Designing a minibinder against the redox-sensing transcriptional repressor Rex

The target is bacterial Rex: METSSEKKKIPHMTITRLAQYLNCLSLLPREHYKEISSKELAAKIGLKPTVIRQDFHHFGGFGQAGYRYKVPNLIDGLERILGLDQKQNVIIVGVGHLGQALANYRNFEKLGLRLVGLFDINPRLIGITIRDVRVRDIDEIPGVVERDNVAIGIITTPAEAAQSTANLLAHAGVKGIWNFSPVNVAGPAGVIIQNEHLSVGMMTLSYMLKQSHPPEAQG

The starting binder: QERLELFRKLLDLIKKNGFDLDDDDDFRRFLAKANERFPDYDDDAIQYMELFIAFFYDNGLLDDLLRR

Computed backbone of the complex, before any changes:
């Protein structure tokens, strides 16, 4: 049964949608989009304008009646709501191919996330530099987290190492864990865990590729 | 649909250039080439599909796709 604080609680899906809005707005060409309506933003994302206005209402709105918004002000407001107005240092644990691809992912830097450390246990990877960040031994994580005030740890290890890596990151003092391994991880109270579902997308692509063009049939 | 087409183009790039993804240097060269080669695609879309290439590789599913 709903509590009396229903309208004061922010639904998880609203937070997820706010991230989608910010991502969309950040990619707009500034010369064409000094302002945007909820109708225009809805069309770009595939939502109804009423959903966008309701989401913005949770935070007091961003314009008169929620109709037109100055894009820089909307971006600034969304960044504050999502906590992105504070630049956050991030590390990646696991420098296999997924970790290397993520280390090159420019969207983190656009959102004010600064990659300050890469870590692995494999001596063949330790010492390699990716985008000016040197891969270090996993034993160095606590020192780097303390020294660089690391807020977020990203997990790109194989499944069997994912939970122990989450435990290590939590013990080292990170505030959040962004897990890209194929299994979910858990953490202690006070550490925010976001488990990504790349495995779902992979299975979907694998199915679609096999249905469309079997390798043997193509040649 | 658009993601499937881009994913196939990334697979073709690996095959045509002969990148050996077991070689970390070649994998990094693949990433650099992919980010350069497809100017008509949104950069985020390219990089998102690169995450899936890496994820397929890590799960042992990429070799079958590349053998063609």
């Amino acid at each position: 049964m709903e509590t009396s604080s229903e309208k004061k609680k922010i639904p998880h899906m609203t937070i997820t949608r706010l991230a989608q809005y910010l991502n969309c707005l950040s990619l707009l060409p500034r010369e064409h989009y000094k302002e945007i309506s909820s109708k225009e933003l809805a069309a770009k994302i595939g939502l109804k304008p009423t959903v966008i206005r309701q989401d913005f209402h949770h935070f007091g709105g961003f314009g008169q009646a929620g109709y037109r918004y100055k894009v820089p002000n909307l971006i600034d407001g969304l960044e504050r709501i999502l906590g992105l107005d504070q630049k956050q240092n991030v590390i990646i644990v696991g420098v296999g191919h997924l970790g290397q691809a993520l280390a090159n992912y420019r969207n983190f830097e656009k959102l004010g996330l600064r990659l300050v450390g890469l870590f692995d246990i494999n001596p063949r990877l330790i010492g390699i530099t990716i985008r000016d960040v040197r891969v270090r031994d996993i034993d160095e994580i606590p020192g780097v987290v303390e020294r660089d005030n690391v807020a977020i740890g990203i997990i790109t290890t194989p499944a069997e190492a994912a939970q122990s890596t989450a435990n290590l990151l939590a013990h080292a003092g990170v505030k959040g864990i962004w897990n890209f391994s194929p299994v979910n991880v858990a953490g202690p109270a006070g550490v925010i865990i976001q488990n990504e579902h790349l495995s779902v997308g992979m299975m979907t692509l694998s199915y679609m590729l096999k249905q469309s063009h079997p390798p043997e049939a193509q040649g | 649909q658009e993601r499937l087409e881009l994913f196939r183009k990334l697979l073709d790039l690996i095959k045509k250039n002969g990148f050996d993804l077991d070689d970390d240097d070649d994998f990094r060269r693949f990433l650099a080439k992919a980010n350069e080669r497809f100017p008509d695609y949104d950069d985020d879309a390219i990089q998102y599909m690169e995450l899936f290439i890496a994820f397929f590789y890590d799960n042992g599913l990429l070799d079958d796709l590349l053998r063609r």

All structures and binding effects here are computational predictions, not experimental measurements.

Variant 1. The swap is L21N, in a binder loop where the backbone of Leu21 hydrogen-bonds to target His97. The result is predicted to be a looser binder than the starting design, which remains the current lead. The variant cannot be placed on Rex with confidence. Asparagine has the same backbone groups, so the leucine side chain may matter for holding the loop in shape.

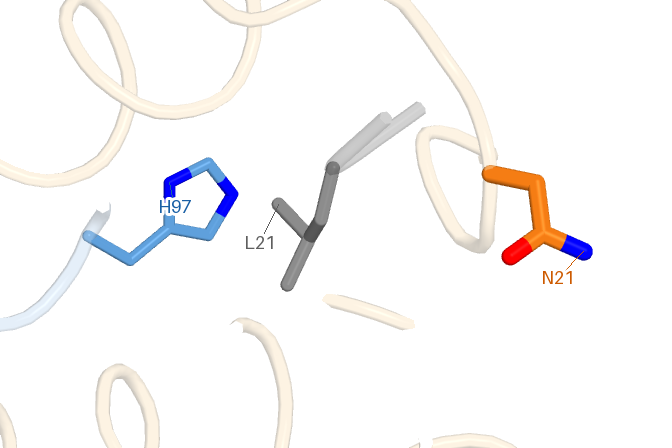
L21N near target His97, with the variant laid onto the earlier pose, the old side chain gray, the new one orange and the target blue. Dashes in these pictures mark polar contacts in a single prediction; a bond that most other predictions lack is treated as absent in the text.

Variant 2. R8M replaces a helix 1 arginine that hydrogen-bonds to target Ser212. Predicted binding is about the same, and the swap is not kept. Met8 rests against target Leu209, while binder Asp44 gains a hydrogen bond to target Asn107. The Ser212 bond appears dispensable, perhaps because nonpolar contact makes up for it.

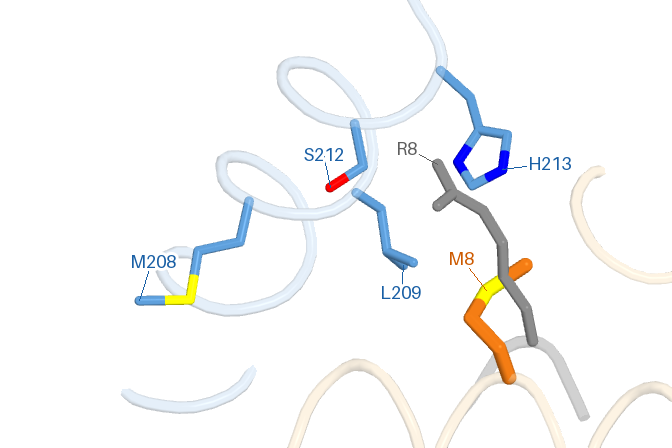
R8M beside target Met208, Leu209, Ser212 and His213.

Variant 3. R8K and Q47L come together. Binder Arg8 bonds to target Ser212, while Gln47, in helix 3, bonds to the backbone of target Asn104 and Arg106 and lies against Tyr105. This binder likely ranks above the current lead, and both swaps are carried forward. Lys8 meets target Leu209, and Leu47 settles against target Leu102 and Tyr105. Binder Leu31 gains contact with target Gln100 and Ala101, and binder Asp43 pairs with target Lys110. Leucine plausibly suits its nonpolar neighbors better than glutamine, though neither swap is tested alone.

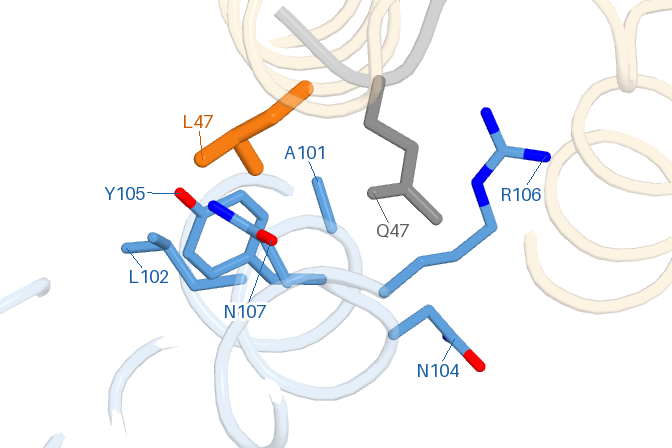
Q47L among target Leu102, Asn104, Tyr105 and Arg106.

Variant 4. The swaps are N35T, D42Y and D43G. Binder Asn35 touches target Arg106 and shares a backbone hydrogen bond with it, Asp42 grazes target Leu27, and Asp43 forms salt bridges with target Arg106 and Lys110. The model gives a looser binder, so the current lead stays. Thr35 bonds to target Asn104, Tyr42 finds no lasting partner, and Gly43 only brushes target Asn107. The lost salt bridges may contribute, and glycine could also destabilize helix 3.

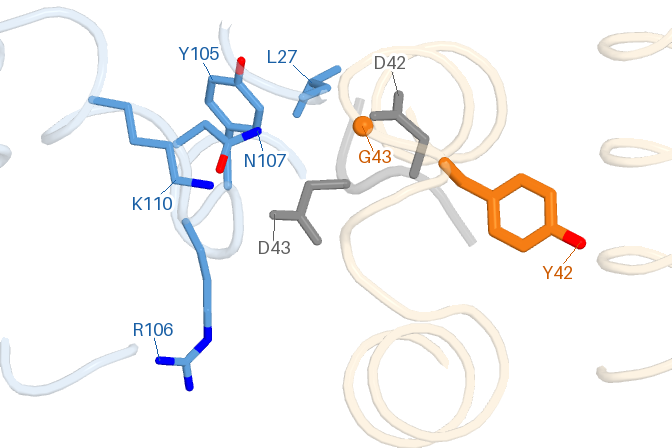
D43G and D42Y with target Leu27, Arg106, Asn107 and Lys110.

Variant 5. F27Y and F52Y each add a hydroxyl to a ring. Binder Phe27, in helix 2, lies against target His97 and Gln100, and Phe52, in helix 3, covers target Leu198, Gly201 and Leu205. Binding is predicted to improve, and this becomes the current lead. Both rings keep their partners, and Tyr27 adds a hydrogen bond to the backbone of target His97, although binder Asp58 loses its bond to that residue. Adding a polar anchor while preserving ring packing may explain the gain, but the credit belongs to the pair.

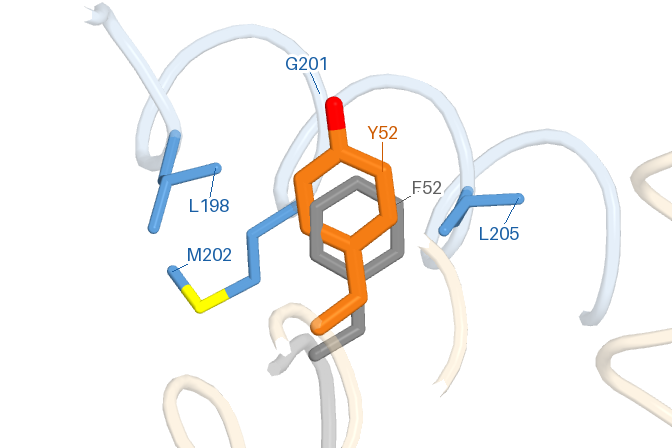
F52Y against target Leu198, Gly201, Met202 and Leu205.

Variant 6. E50L replaces a helix 3 glutamate that only skims target Ala101. The binder is expected to rank above the current lead, and the swap is kept. Leu50 hardly touches Ala101 either, so its own contacts do not explain the gain. Elsewhere, binder Asp24 forms a salt bridge with target Arg124, and binder Asn35 leans on target Arg106. Removing a charge beside a nonpolar patch may help, as may steadying the helix.

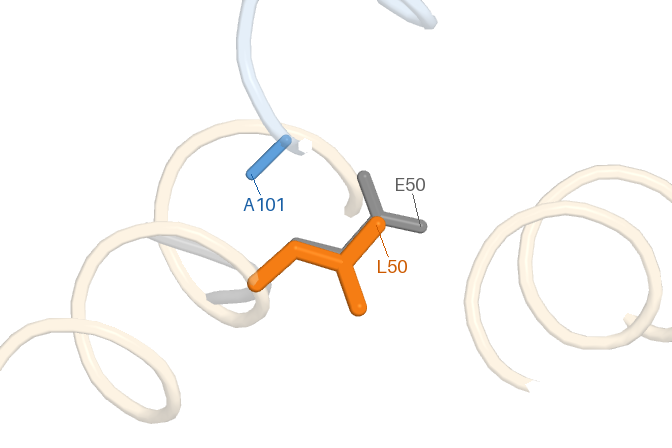
E50L next to target Ala101.

Variant 7. N35K, D43Y and F56L are combined. Binder Asn35 and Asp43 both engage target Arg106, through a backbone hydrogen bond and a salt bridge respectively, while Phe56 covers target Met202 and Ser206. The prediction is a far looser binder, and all three swaps are dropped. Lys35 and Tyr43 now meet target Tyr105, which loses its bond to binder Asp44, and Leu56 retains only target Met202. Lys35 also sits near the positive charge of target Arg131. Repulsion, the missing salt bridge and reduced packing could each play a part.

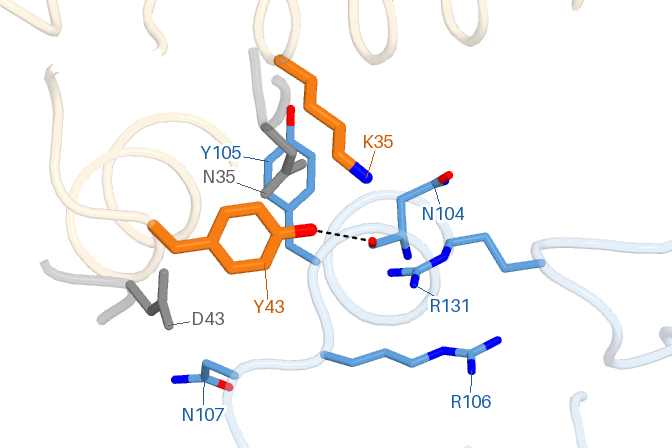
D43Y and N35K near target Tyr105, Arg106, Asn107 and Arg131.

Variant 8. The swaps are D24T, R28N and D43N. Binder Asp24 and Asp43 form salt bridges with target Arg124 and Arg106 respectively, and Arg28 makes glancing contact with target Gln100, Ile128 and Ile130. Computed binding is improved, and all three enter the current lead. Thr24 touches Rex only lightly, but Asn28 hydrogen-bonds to target Gln100 and Asn43 to target Asn107. Binder Asp44 also engages target Tyr105 and Asn107, and binder Asp58 regains its bond to target His97. The salt bridges thus seem replaceable when short, neutral side chains find hydrogen-bond partners.

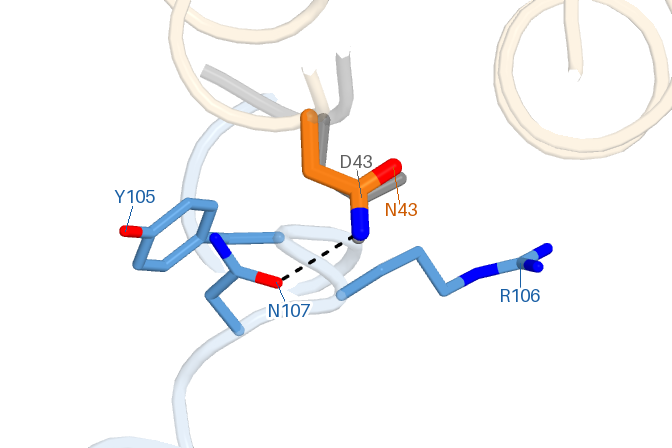
D43N with target Tyr105, Arg106 and Asn107.

Variant 9. L51I and A54Q both fall in helix 3. Binder Leu51 nestles among target Leu98, Leu102, Phe180 and Leu198, and Ala54 sits against target His97 and Leu98. This binder likely ranks far below the current lead and is set aside. No reliable bound arrangement emerges. Isoleucine branches closer to the backbone and may fit the pocket poorly, while glutamine may crowd a space sized for alanine.

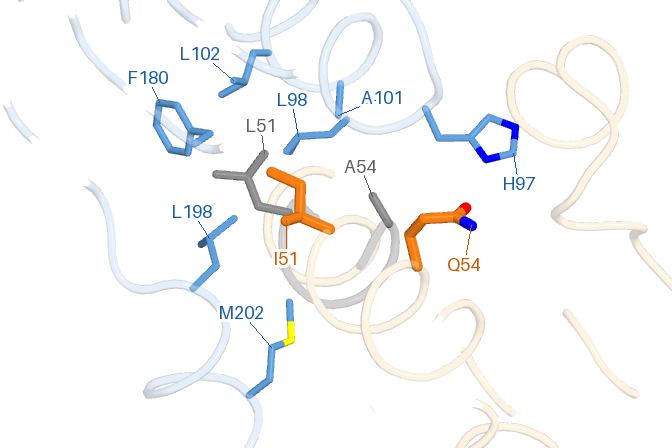
L51I and A54Q with target His97, Leu98, Leu102, Phe180 and Leu198.

Variant 10. Y27R and N28D put charges into helix 2, where Tyr27 bonds to the backbone of target His97 and Asn28 bonds to target Gln100. The variant is modelled as a much looser binder, and neither swap is kept. Arg27 still touches both target residues but bonds to Gln100, while Asp28 turns to target Asn104. Binder Asp44 loses its hold on target Tyr105 and Asn107. The new bonds apparently cannot replace the ring and the earlier network.

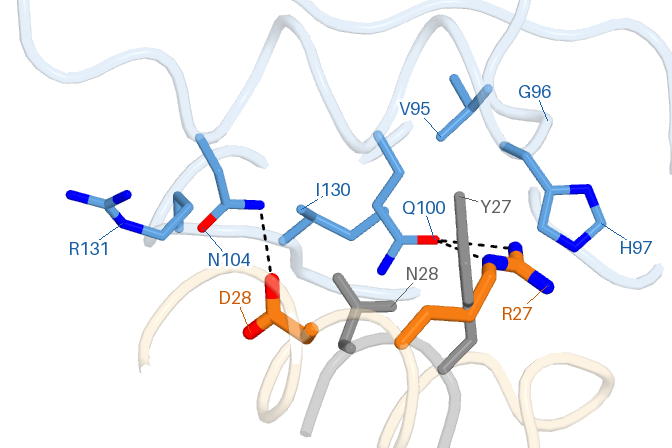
Y27R and N28D near target His97, Gln100 and Asn104.

Variant 11. This combines K8F, Y27T and L65Y. Binder Lys8 rests on target Leu209, Leu65 just reaches it, and Tyr27 lies against target His97 and Gln100. Predicted binding is impaired, leaving the current lead in place. Phe8 keeps the Leu209 contact, Tyr65 has no steady partner, and Thr27 scarcely reaches its target neighbors. Binder Asn28 also loses its bond to target Gln100. The missing ring at position 27 is a plausible cause, though it is not isolated.

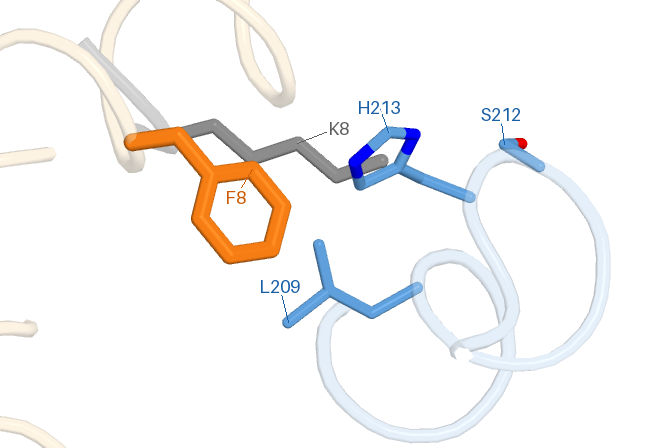
K8F beside target Leu209, Ser212 and His213.

Variant 12. L21N is tried on the current lead, where the backbone of binder Leu21 still bonds to target His97. The binder is expected to rank far below that design, and leucine stays. Asn21 makes only faint contact with His97, and binder Asp44 lets go of target Tyr105 and Asn107. Together with variant 1, this suggests that leucine supports a loop shape that helps seat the whole binder.

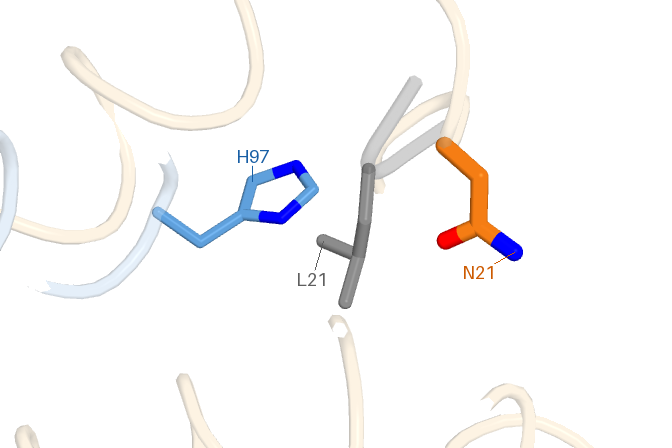
L21N next to target His97.

Variant 13. E36D shortens a helix 2 residue that grazes target Arg106, and L51Y enlarges the one held by target Leu98, Leu102, Phe180 and Leu198. The outcome is a looser predicted binder, which is not kept. Asp36 gains a salt bridge with Arg106, and Tyr51 bonds to the Phe180 backbone and reaches target Met202. However, Tyr51 leaves target Leu102, and binder Lys8 leaves target Leu209. The larger ring may shift the binder enough to outweigh the new bonds.

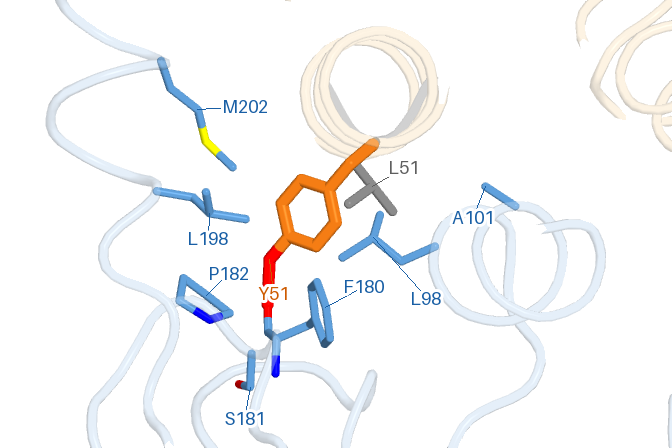
L51Y among target Leu98, Phe180, Leu198 and Met202.

Variant 14. R37K changes a helix 2 residue with no lasting contact with Rex. Computed binding is essentially unchanged, and the current lead keeps its arginine. Lys37 also stays clear of the target, although binder Asn28 now touches target Ile130. Preserving the charge away from the interface probably disturbs little.

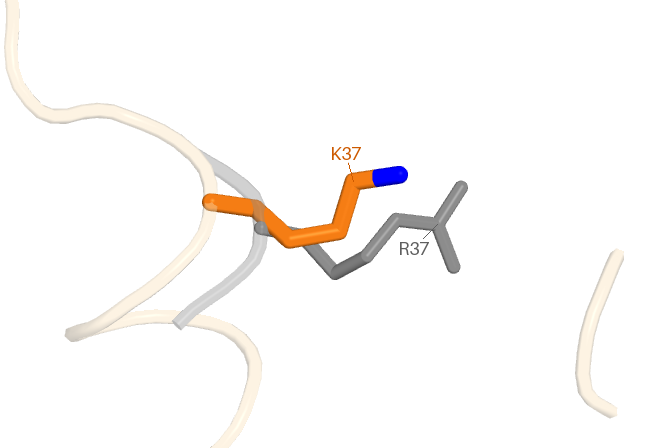
R37K, with no target residue close enough to draw.

Variant 15. The swaps are L51D, A54S and L65F. Binder Leu51 fills the pocket around target Leu98 and Phe180, Ala54 meets target His97 and Leu98, and Leu65 skims target Leu209. This binder likely ranks far below the current lead and is discarded. The prediction does not settle on a trustworthy position for it. Burying aspartate among nonpolar residues is the most plausible cost, though the other swaps may add to it.

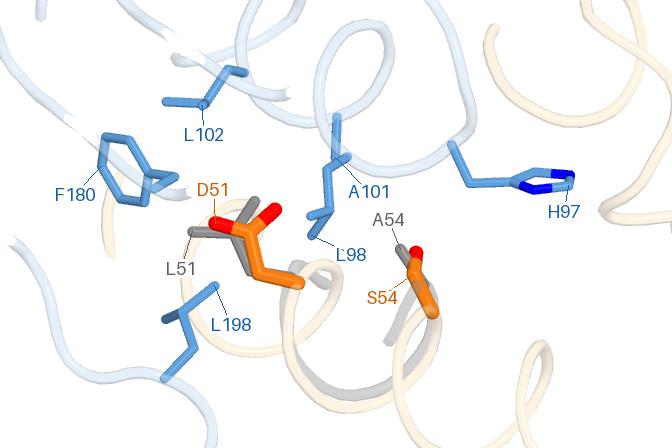
L51D and A54S near target His97, Leu98, Leu102, Phe180 and Leu198, with the variant laid onto the earlier pose.

Variant 16. N28D and N43Q alter the binder asparagines that hydrogen-bond to target Gln100 and Asn107 respectively. The result is predicted to bind far more loosely, and the current lead stands. Asp28 forms a salt bridge with target Arg106, while Gln43 has no steady contact. Despite some new contacts elsewhere, binder Tyr27 loses its bond to target His97, and binder Leu31 leaves target Gln100 and Ala101. As in variant 10, aspartate finds a different partner and may pull helix 2 out of place.

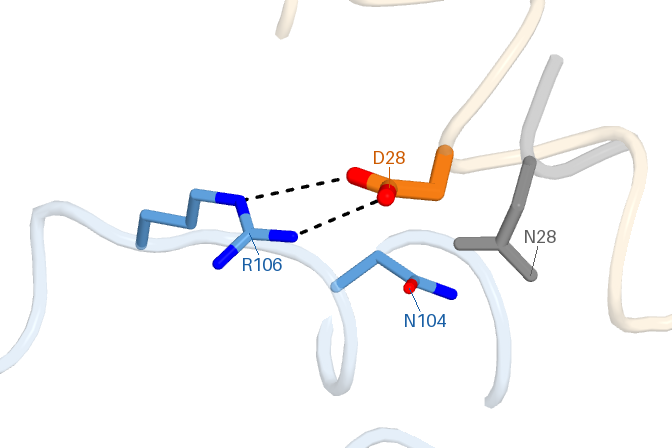
N28D near target Asn104 and Arg106, with the old binder laid onto the new pose.

The best design overall is variant 8, carrying R8K, D24T, F27Y, R28N, D43N, Q47L, E50L and F52Y. It has a confidently modelled interface and is predicted to bind far better than the start.

Its sequence: QERLELFKKLLDLIKKNGFDLDDTDDYNRFLAKANERFPDYDNDAILYMLLYIAFFYDNGLLDDLLRR

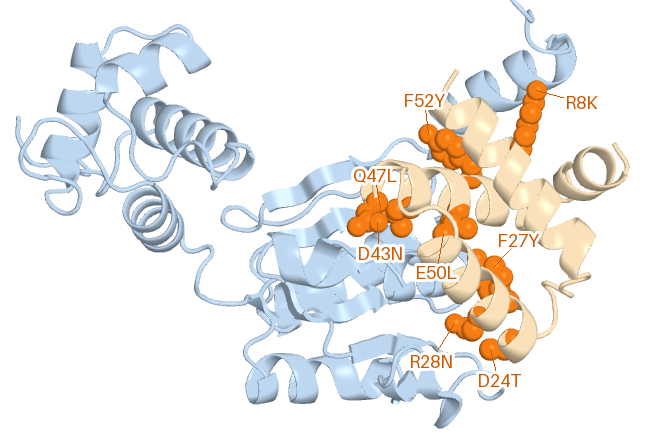
The final complex, with Rex pale blue, the binder pale orange and side chains that differ from the start as orange spheres.

The predictions favor a nonpolar face on binder helix 3. Leu47 and Leu51 fit against the patch formed by target Leu98, Leu102, Tyr105, Phe180 and Leu198, with a small Ala54 beside target His97 and leucine preferred to glutamate at position 50. Aromatic Tyr52, Phe55 and Phe56 cover the target helix from Leu198 to Ser206, and binder helix 1 rests on target Leu209.

Around this core, they favor well-placed hydrogen bonds: the binder's Leu21 backbone, Tyr27 and Asp58 to target His97, Asn28 to target Gln100, and Asn43 and Asp44 to target Asn107. Binder positions 8 and 37 tolerate some variation.

The predictions disfavor asparagine at binder position 21. They also disfavor variants that replace Leu51 or Ala54, remove the ring at 27, put aspartate at 28 or use glycine or a longer side chain at 43, although these swaps are seen only in combinations. An extra salt bridge appears to be a poor trade when it disturbs the existing fit.